# Recognising an exposed strand of HypA with a minibinder

An exposed β-strand offers hydrogen bonds to almost any backbone that can lie beside it. The chemical problem is to make that pairing specific, using side chains that suit the greasy and charged groups around it. Here the strand belongs to the hydrogenase maturation factor HypA from Nitrosomonadales, and its partner is a 68-residue minibinder. All structures are computed, and every verdict on binding comes from a prediction about the interface, not from a measurement.

Target sequence: MTIRKEQAMHEMSLAEGVLQLIDEAGKREGFQRVTGVWLEIGKLAAVETEALRFCFDAVTRGSIAEGARLEILALPGQGWCMECAETVPMNESLDACPRCGGYQLQVTGGTEMRVKELEVE

Starting binder: NNRKLLSRKARLKFEPKYDGDTAYLIVNITEHLKYEEDGEIYYEEVRSRTIYVYERIDGQWYLVAVLQ

Modelled complex:
């Protein structure tokens, strides 16, 4: 229960941040409608994409981004393997190292979410 | 100037860069304008860049400059 509650707050906060960026960009650059939003989300960012889509749809109602196409692009995950002393790909937080099978991995990439591109009018 | 803007479409591409307690958000903008002047239709492509500069003070980010 607590994990799902925290996850929902996470996606809602992310969606609200995206809308805030959209509104600020609209005021600064003079566009009045957003028709497309491209997000890059790391595989290790702990973002549930369908929850994010729901939150985005909810927060954008009545805004300049209502009805905008939301595209979510995955960013690869990476971890430093302490046993192998090198960076290896990671697809999930609890992955084993693909080279040695060990679990001593430090995440080094793929935890971010960002707005990559807007299509506007 | 007797020009009428018929439509404006744009794409904004965002490039964040971090340097310690300073962050830059580079926004590359490509606009496609359609307008009418004296009964004729014209098209124009305009490219521009806006850079938002943030500083982190006491764990919070503040917008401190906008460069164009």
């Amino acid at each position: 229960m607590t994990i799902r509650k925290e996850q929902a707050m996470h996606e809602m906060s992310l969606a609200e941040g995206v809308l805030q960026l959209i509104d600020e960009a609209g005021k600064r650059e003079g566009f009045q409608r957003v028709t497309g939003v491209w997000l890059e989300i790391g595989k290790l960012a702990a973002v549930e994409t369908e929850a994010l889509r729901f939150c985005f749809d909810a927060v954008t109602r009545g805004s300049i981004a209502e009805g905008a196409r939301l595209e979510i692009l995955a960013l690869p995950g990476q971890g430093w393997c302490m046993e192998c002393a090198e960076t290896v790909p990671m697809n999930e937080s609890l992955d084993a190292c693909p080279r040695c099978g060990g679990y001593q991995l430090q995440v080094t990439g793929g935890t971010e979410m960002r707005v990559k591109e807007l299509e506007v009018e | 100037n007797n020009r009428k803007l018929l439509s404006r479409k744009a794409r904004l591409k965002f490039e964040p860069k971090y340097d310690g307690d300073t962050a830059y958000l580079i926004v590359n903008i490509t606009e496609h304008l359609k307008y009418e002047e004296d009964g004729e239709i014209y098209y124009e492509e305009v490219r521009s860049r806006t850079i938002y500069v943030y500083e982190r003070i006491d764990g919070q980010w503040y917008l401190v400059a906008v460069l164009q």

In the starting model, Ala10, Leu12 and Phe14 of the binder's first strand make backbone hydrogen bonds with target Val120, Leu118 and Lys116, respectively. Binder Arg11 forms salt bridges with target Glu117 and Glu119. The binder's second and third strands reach a target helix bearing Arg28 and Glu29.

## 1. Pro16Gly

Pro16Gly is predicted to bind far more weakly than the starting design. The proline, in the binder's first strand, only grazes target Arg114, yet the glycine candidate has no reliable bound pose. So slight a contact does not explain the loss; added backbone flexibility may be responsible.

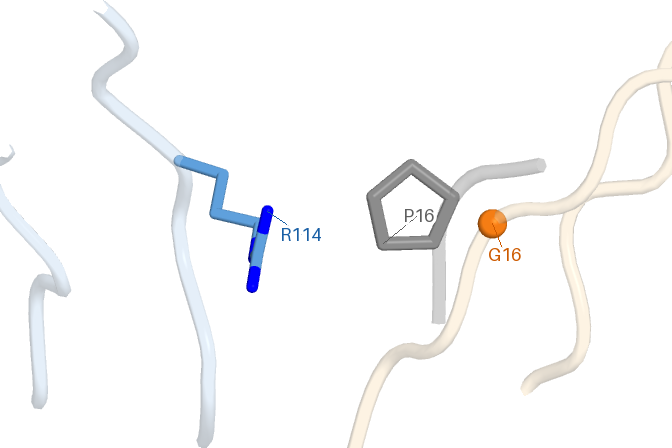
Pro16Gly near target Arg114, with the old side chain in gray, the new residue in orange and target residues in blue. The close-ups each come from a single predicted structure, whose polar contacts are dashed; the discussion ignores those that don't recur across predictions.

## 2. Leu25Glu

Leu25Glu is predicted to bind far better, and this candidate becomes the running best. The leucine, on the second strand, has no consistent partner, whereas glutamate forms a salt bridge with target Arg28. The gain probably comes from giving an idle position a complementary charge.

Other contacts shift too. Binder Arg11 settles against target Trp38 and Glu117, while binder Phe14 gains a backbone hydrogen bond to target Arg114 and leaves target Leu21. Binder Ile29 draws away from target Glu29.

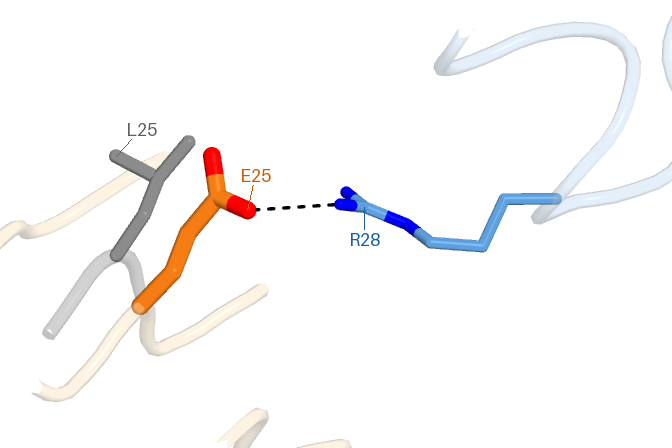
Leu25Glu beside target Arg28.

## 3. Tyr52Glu

Tyr52Glu, made on the design that now carries Glu25, is predicted to weaken binding. The third-strand tyrosine lies against target Arg28 and Glu29 and hydrogen-bonds to both. Glutamate forms a salt bridge with Arg28 but brings negative charge close to Glu29, and binder Glu25 loses its own bridge. The two binder carboxylates may be competing for one arginine.

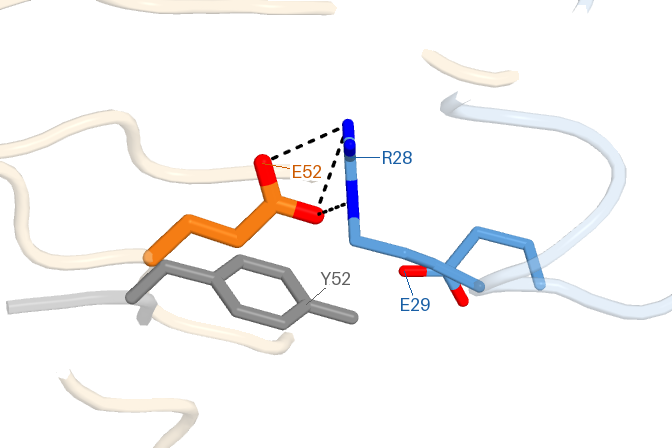
Tyr52Glu with target Arg28 and Glu29.

## 4. Glu25His

The Glu25His candidate underperforms in silico by a wide margin. The salt bridge to target Arg28 disappears, and histidine merely brushes target Leu21. Several first-strand contacts are traded for others, but the likeliest cause is that a mostly neutral ring cannot replace a carboxylate beside arginine.

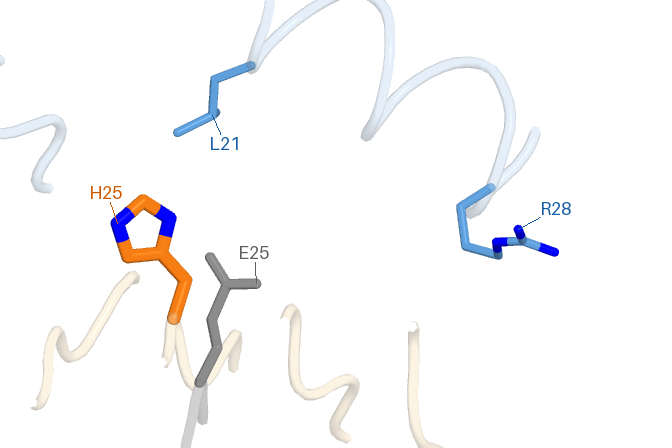
Glu25His with target Leu21 and Arg28.

## 5. Leu12Ala

The swap Leu12Ala is predicted to be harmful. From the middle of the paired strand, leucine rests against target Glu29, Phe31 and Val120. Alanine keeps the backbone bond to target Leu118, but its methyl group reaches only Phe31. Binder Ile29 also comes to touch Phe31, apparently without making up for the lost nonpolar surface.

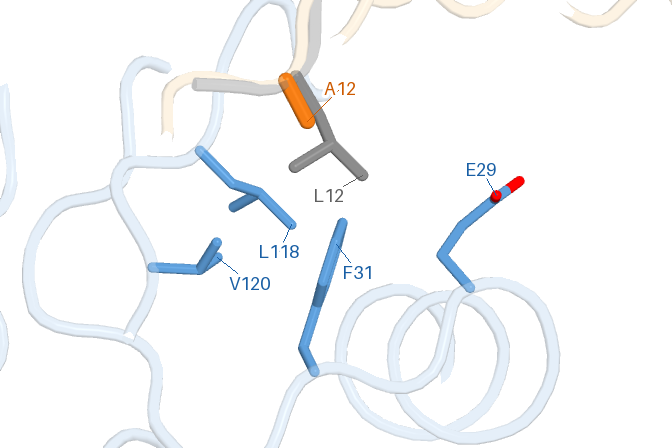
Leu12Ala among target Glu29, Phe31, Leu118 and Val120.

## 6. Leu12Gly

With Leu12Gly, the binder is predicted to bind far worse than the running best. No dependable complex emerges, so there are no new contacts to read. Glycine removes the whole side chain from the patch at target Phe31 and Val120, and it probably loosens the strand as well.

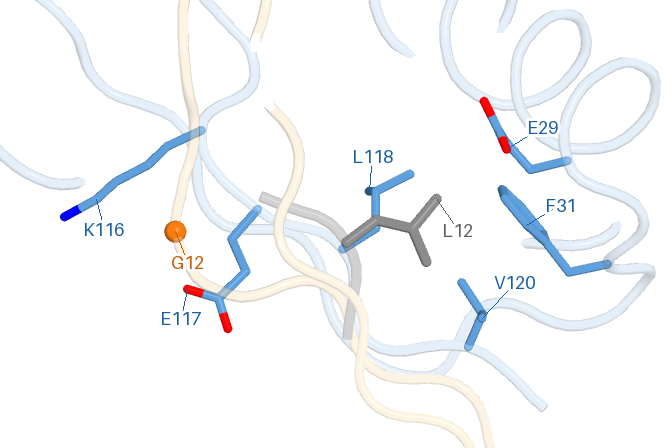
Leu12Gly laid onto the earlier design's pose, near target Phe31, Leu118 and Val120.

## 7. Arg8Phe

Arg8Phe is predicted to weaken binding greatly. The arginine, early in the first strand, makes only glancing contact with target residues 29 to 31, Val120 and Glu121. The candidate docks differently, with phenylalanine against target Leu21, Ala25, Val115 and Leu118. Binder Phe14 covers the last two in the running best, so the added ring may draw the binder into a rival, poorer arrangement.

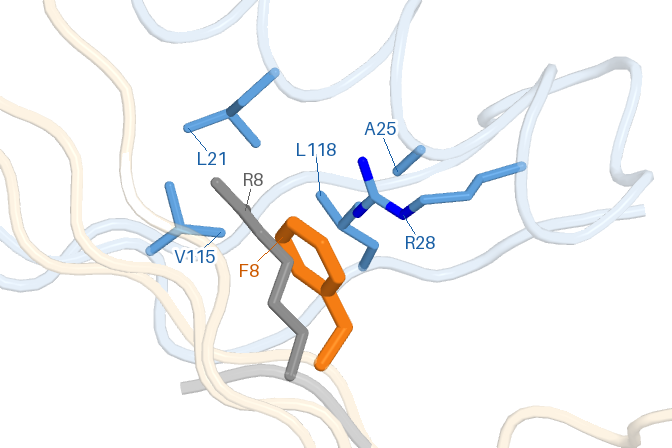
Arg8Phe with the old binder laid onto the new pose, near target Leu21, Ala25, Val115 and Leu118.

## 8. Tyr52Phe

The Tyr52Phe candidate is predicted to bind more weakly. Its ring still lies against target Arg28, but both hydrogen bonds are gone, as is its contact with target Glu29. Since the swap removes only the hydroxyl, that group appears to matter in engaging the helix.

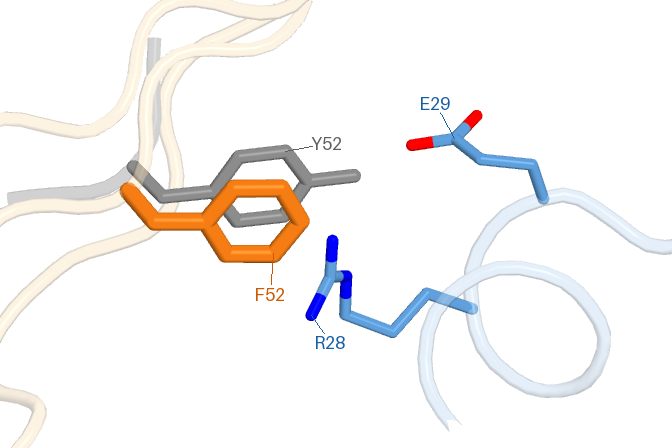
Tyr52Phe beside target Arg28 and Glu29.

## 9. Tyr52Lys

Tyr52Lys is predicted to be very harmful. Lysine keeps none of the tyrosine's interactions and places a positive charge near target Arg28. Repulsion probably compounds the loss of the ring and hydroxyl.

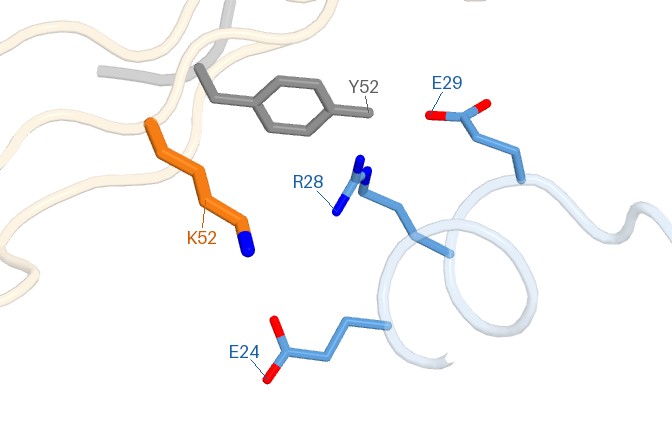
Tyr52Lys with target Glu24, Arg28 and Glu29.

## 10. Ala10Ile

Ala10Ile is predicted to be harmless, with no clear gain, and is not carried forward. Isoleucine preserves the first-strand backbone bond to target Val120 and adds side-chain contact with it, while binder Tyr54 gains a hydrogen bond to target Arg28. Extra contacts evidently need not improve a design.

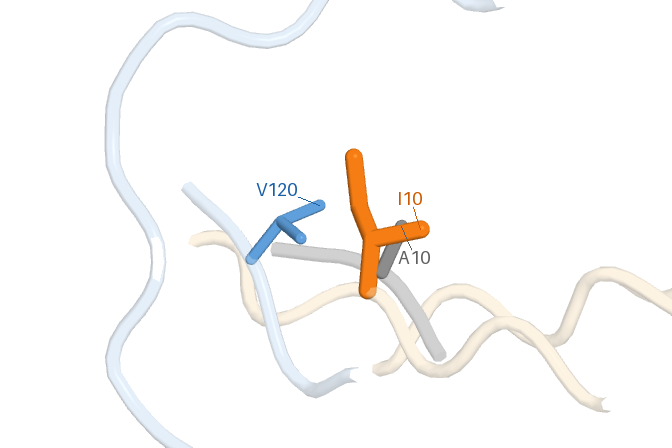
Ala10Ile next to target Val120.

## 11. Ile29Asn

Ile29Asn leaves predicted binding about the same, and the running best keeps its isoleucine. That second-strand residue only skims target Glu29, and asparagine finds no lasting partner, so there seems little to lose here. The hydrogen bond from binder Tyr54 to target Arg28 appears again.

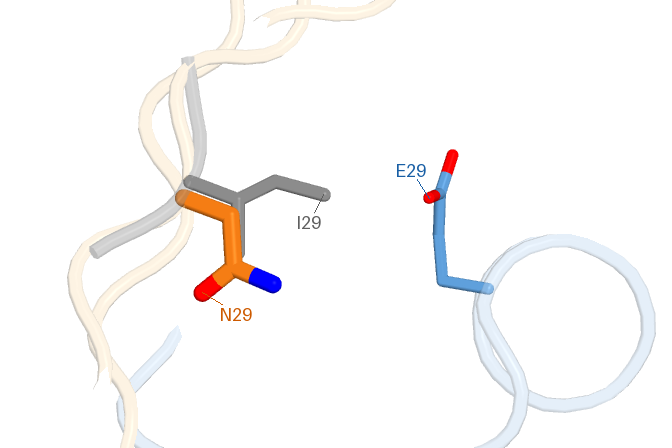
Ile29Asn near target Glu29.

## 12. Phe14Gln

The Phe14Gln candidate is predicted to bind much more weakly. Phenylalanine, on the paired strand, covers target Val115, Glu117 and Leu118; with glutamine, no trustworthy pose is found. Glutamine could make the same backbone bonds, which suggests that the pairing needs nonpolar side-chain support.

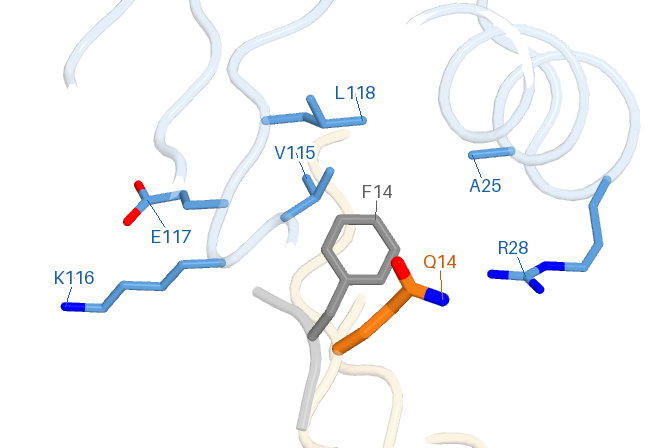
Phe14Gln laid onto the earlier design's pose, near target Val115, Lys116, Glu117 and Leu118.

## 13. Glu25Asn

Glu25Asn underperforms the running best in silico. Like histidine, asparagine gives up the salt bridge to target Arg28 and scarcely reaches target Leu21. Contacts rearrange elsewhere, including a new hydrogen bond from binder Thr50 to target Glu29, but polarity without charge seems insufficient at position 25.

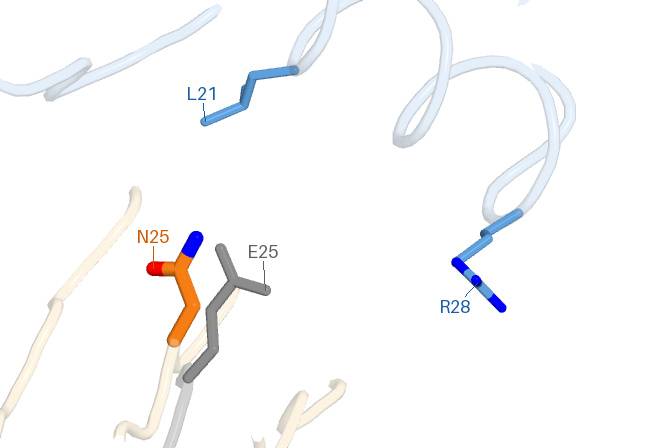
Glu25Asn with target Leu21 and Arg28.

## 14. Leu12Gln

Leu12Gln is predicted to weaken binding severely, and no reliable pose results. Glutamine is close to leucine in size, yet its penalty is larger than alanine's. The patch at target Phe31 and Val120 probably needs hydrocarbon, since an amide is costly to bury without hydrogen-bond partners.

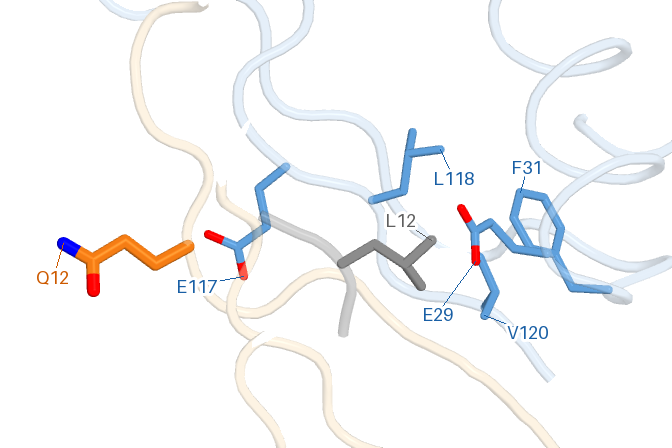
Leu12Gln laid onto the earlier design's pose, near target Glu29, Phe31, Leu118 and Val120.

## 15. Tyr52Arg

With Tyr52Arg, the binder is predicted to bind far worse. Arginine lies against target Arg28 and forms a salt bridge with target Glu29, but it also brings two positive charges together. This mirrors Tyr52Glu: beside adjacent opposite charges, a side chain of either sign is likely to repel one.

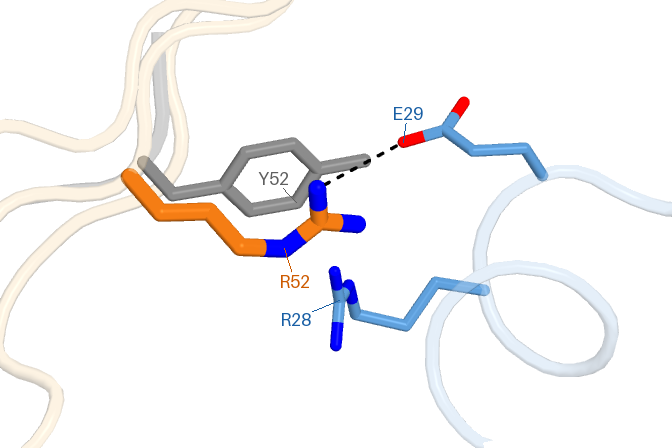
Tyr52Arg beside target Arg28 and Glu29.

## 16. Phe14Leu

The swap Phe14Leu is predicted to be harmful. Leucine retains the backbone bonds and the contacts with target Val115 and Leu118, but no longer covers target Glu117. Binder Pro16, which rests against target Arg114 in the running best, loses that contact. A smaller hydrophobic group holds the pose where glutamine does not, though the broad ring seems to fit better.

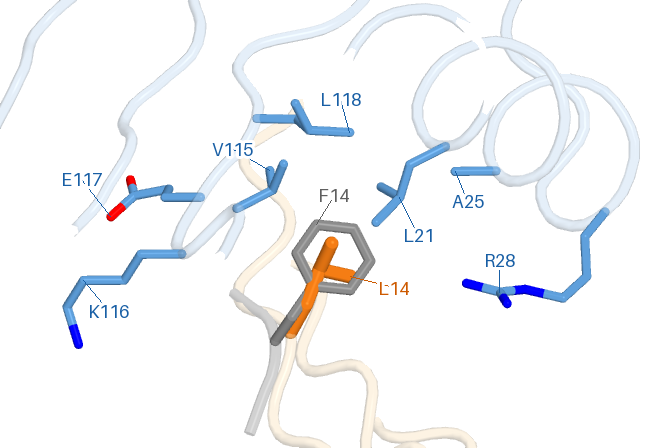
Phe14Leu among target Val115, Lys116, Glu117 and Leu118.

## 17. Pro16Glu

The Pro16Glu candidate is predicted to bind more tightly and becomes the running best. Glutamate only brushes target Arg114, where proline rests against it, and binder Phe14 loses its backbone bond to that arginine. These contacts do not explain the gain. Longer-range attraction to Arg114 may help, or glutamate may suit the strand without the flexibility that glycine brings.

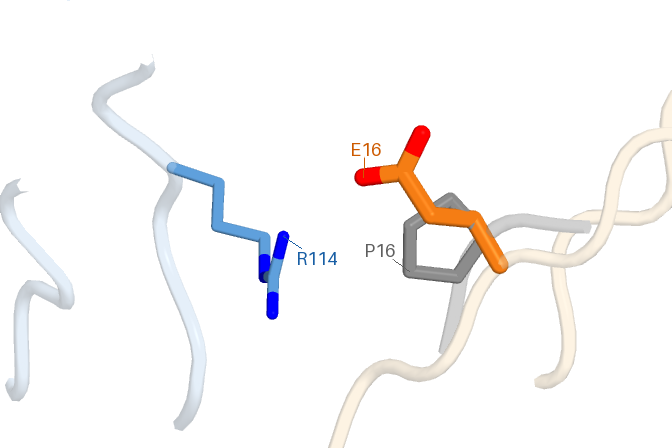
Pro16Glu near target Arg114.

## The resulting design

The best design carries Leu25Glu and Pro16Glu. It has a confidently modelled interface and is predicted to bind far better than the starting binder.

Final sequence: NNRKLLSRKARLKFEEKYDGDTAYEIVNITEHLKYEEDGEIYYEEVRSRTIYVYERIDGQWYLVAVLQ

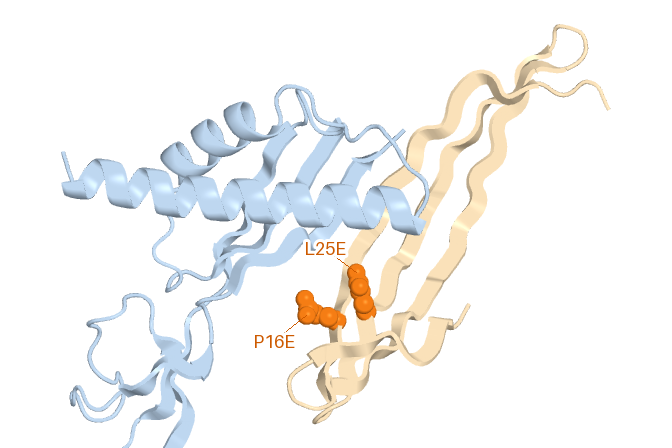
The final complex, with the target in pale blue, the binder in pale orange and the side chains from Leu25Glu and Pro16Glu as orange spheres.

## What HypA asks of a binder

The predictions favor a strand that pairs through binder positions 10, 12 and 14, supported by two hydrophobic side chains. Leucine is preferred at 12, against target Phe31 and Val120, and phenylalanine at 14, against target Val115 and Leu118. Binder Arg11 complements target Glu117 and Glu119, although no swap tests its contribution.

At the target helix, the predictions favor a carboxylate at binder position 25 for Arg28, and a neutral, hydrogen-bonding tyrosine at 52 to span Arg28 and Glu29. Glutamate is the best residue tried at binder position 16, for uncertain reasons, while positions 10 and 29 each tolerate the one swap tried.

The predictions argue against glycine at binder positions 12 or 16, smaller or polar residues at 12 or 14, and neutral residues at 25. They also disfavor a charge or a missing hydroxyl at 52, and phenylalanine at 8, which changes the modelled pose.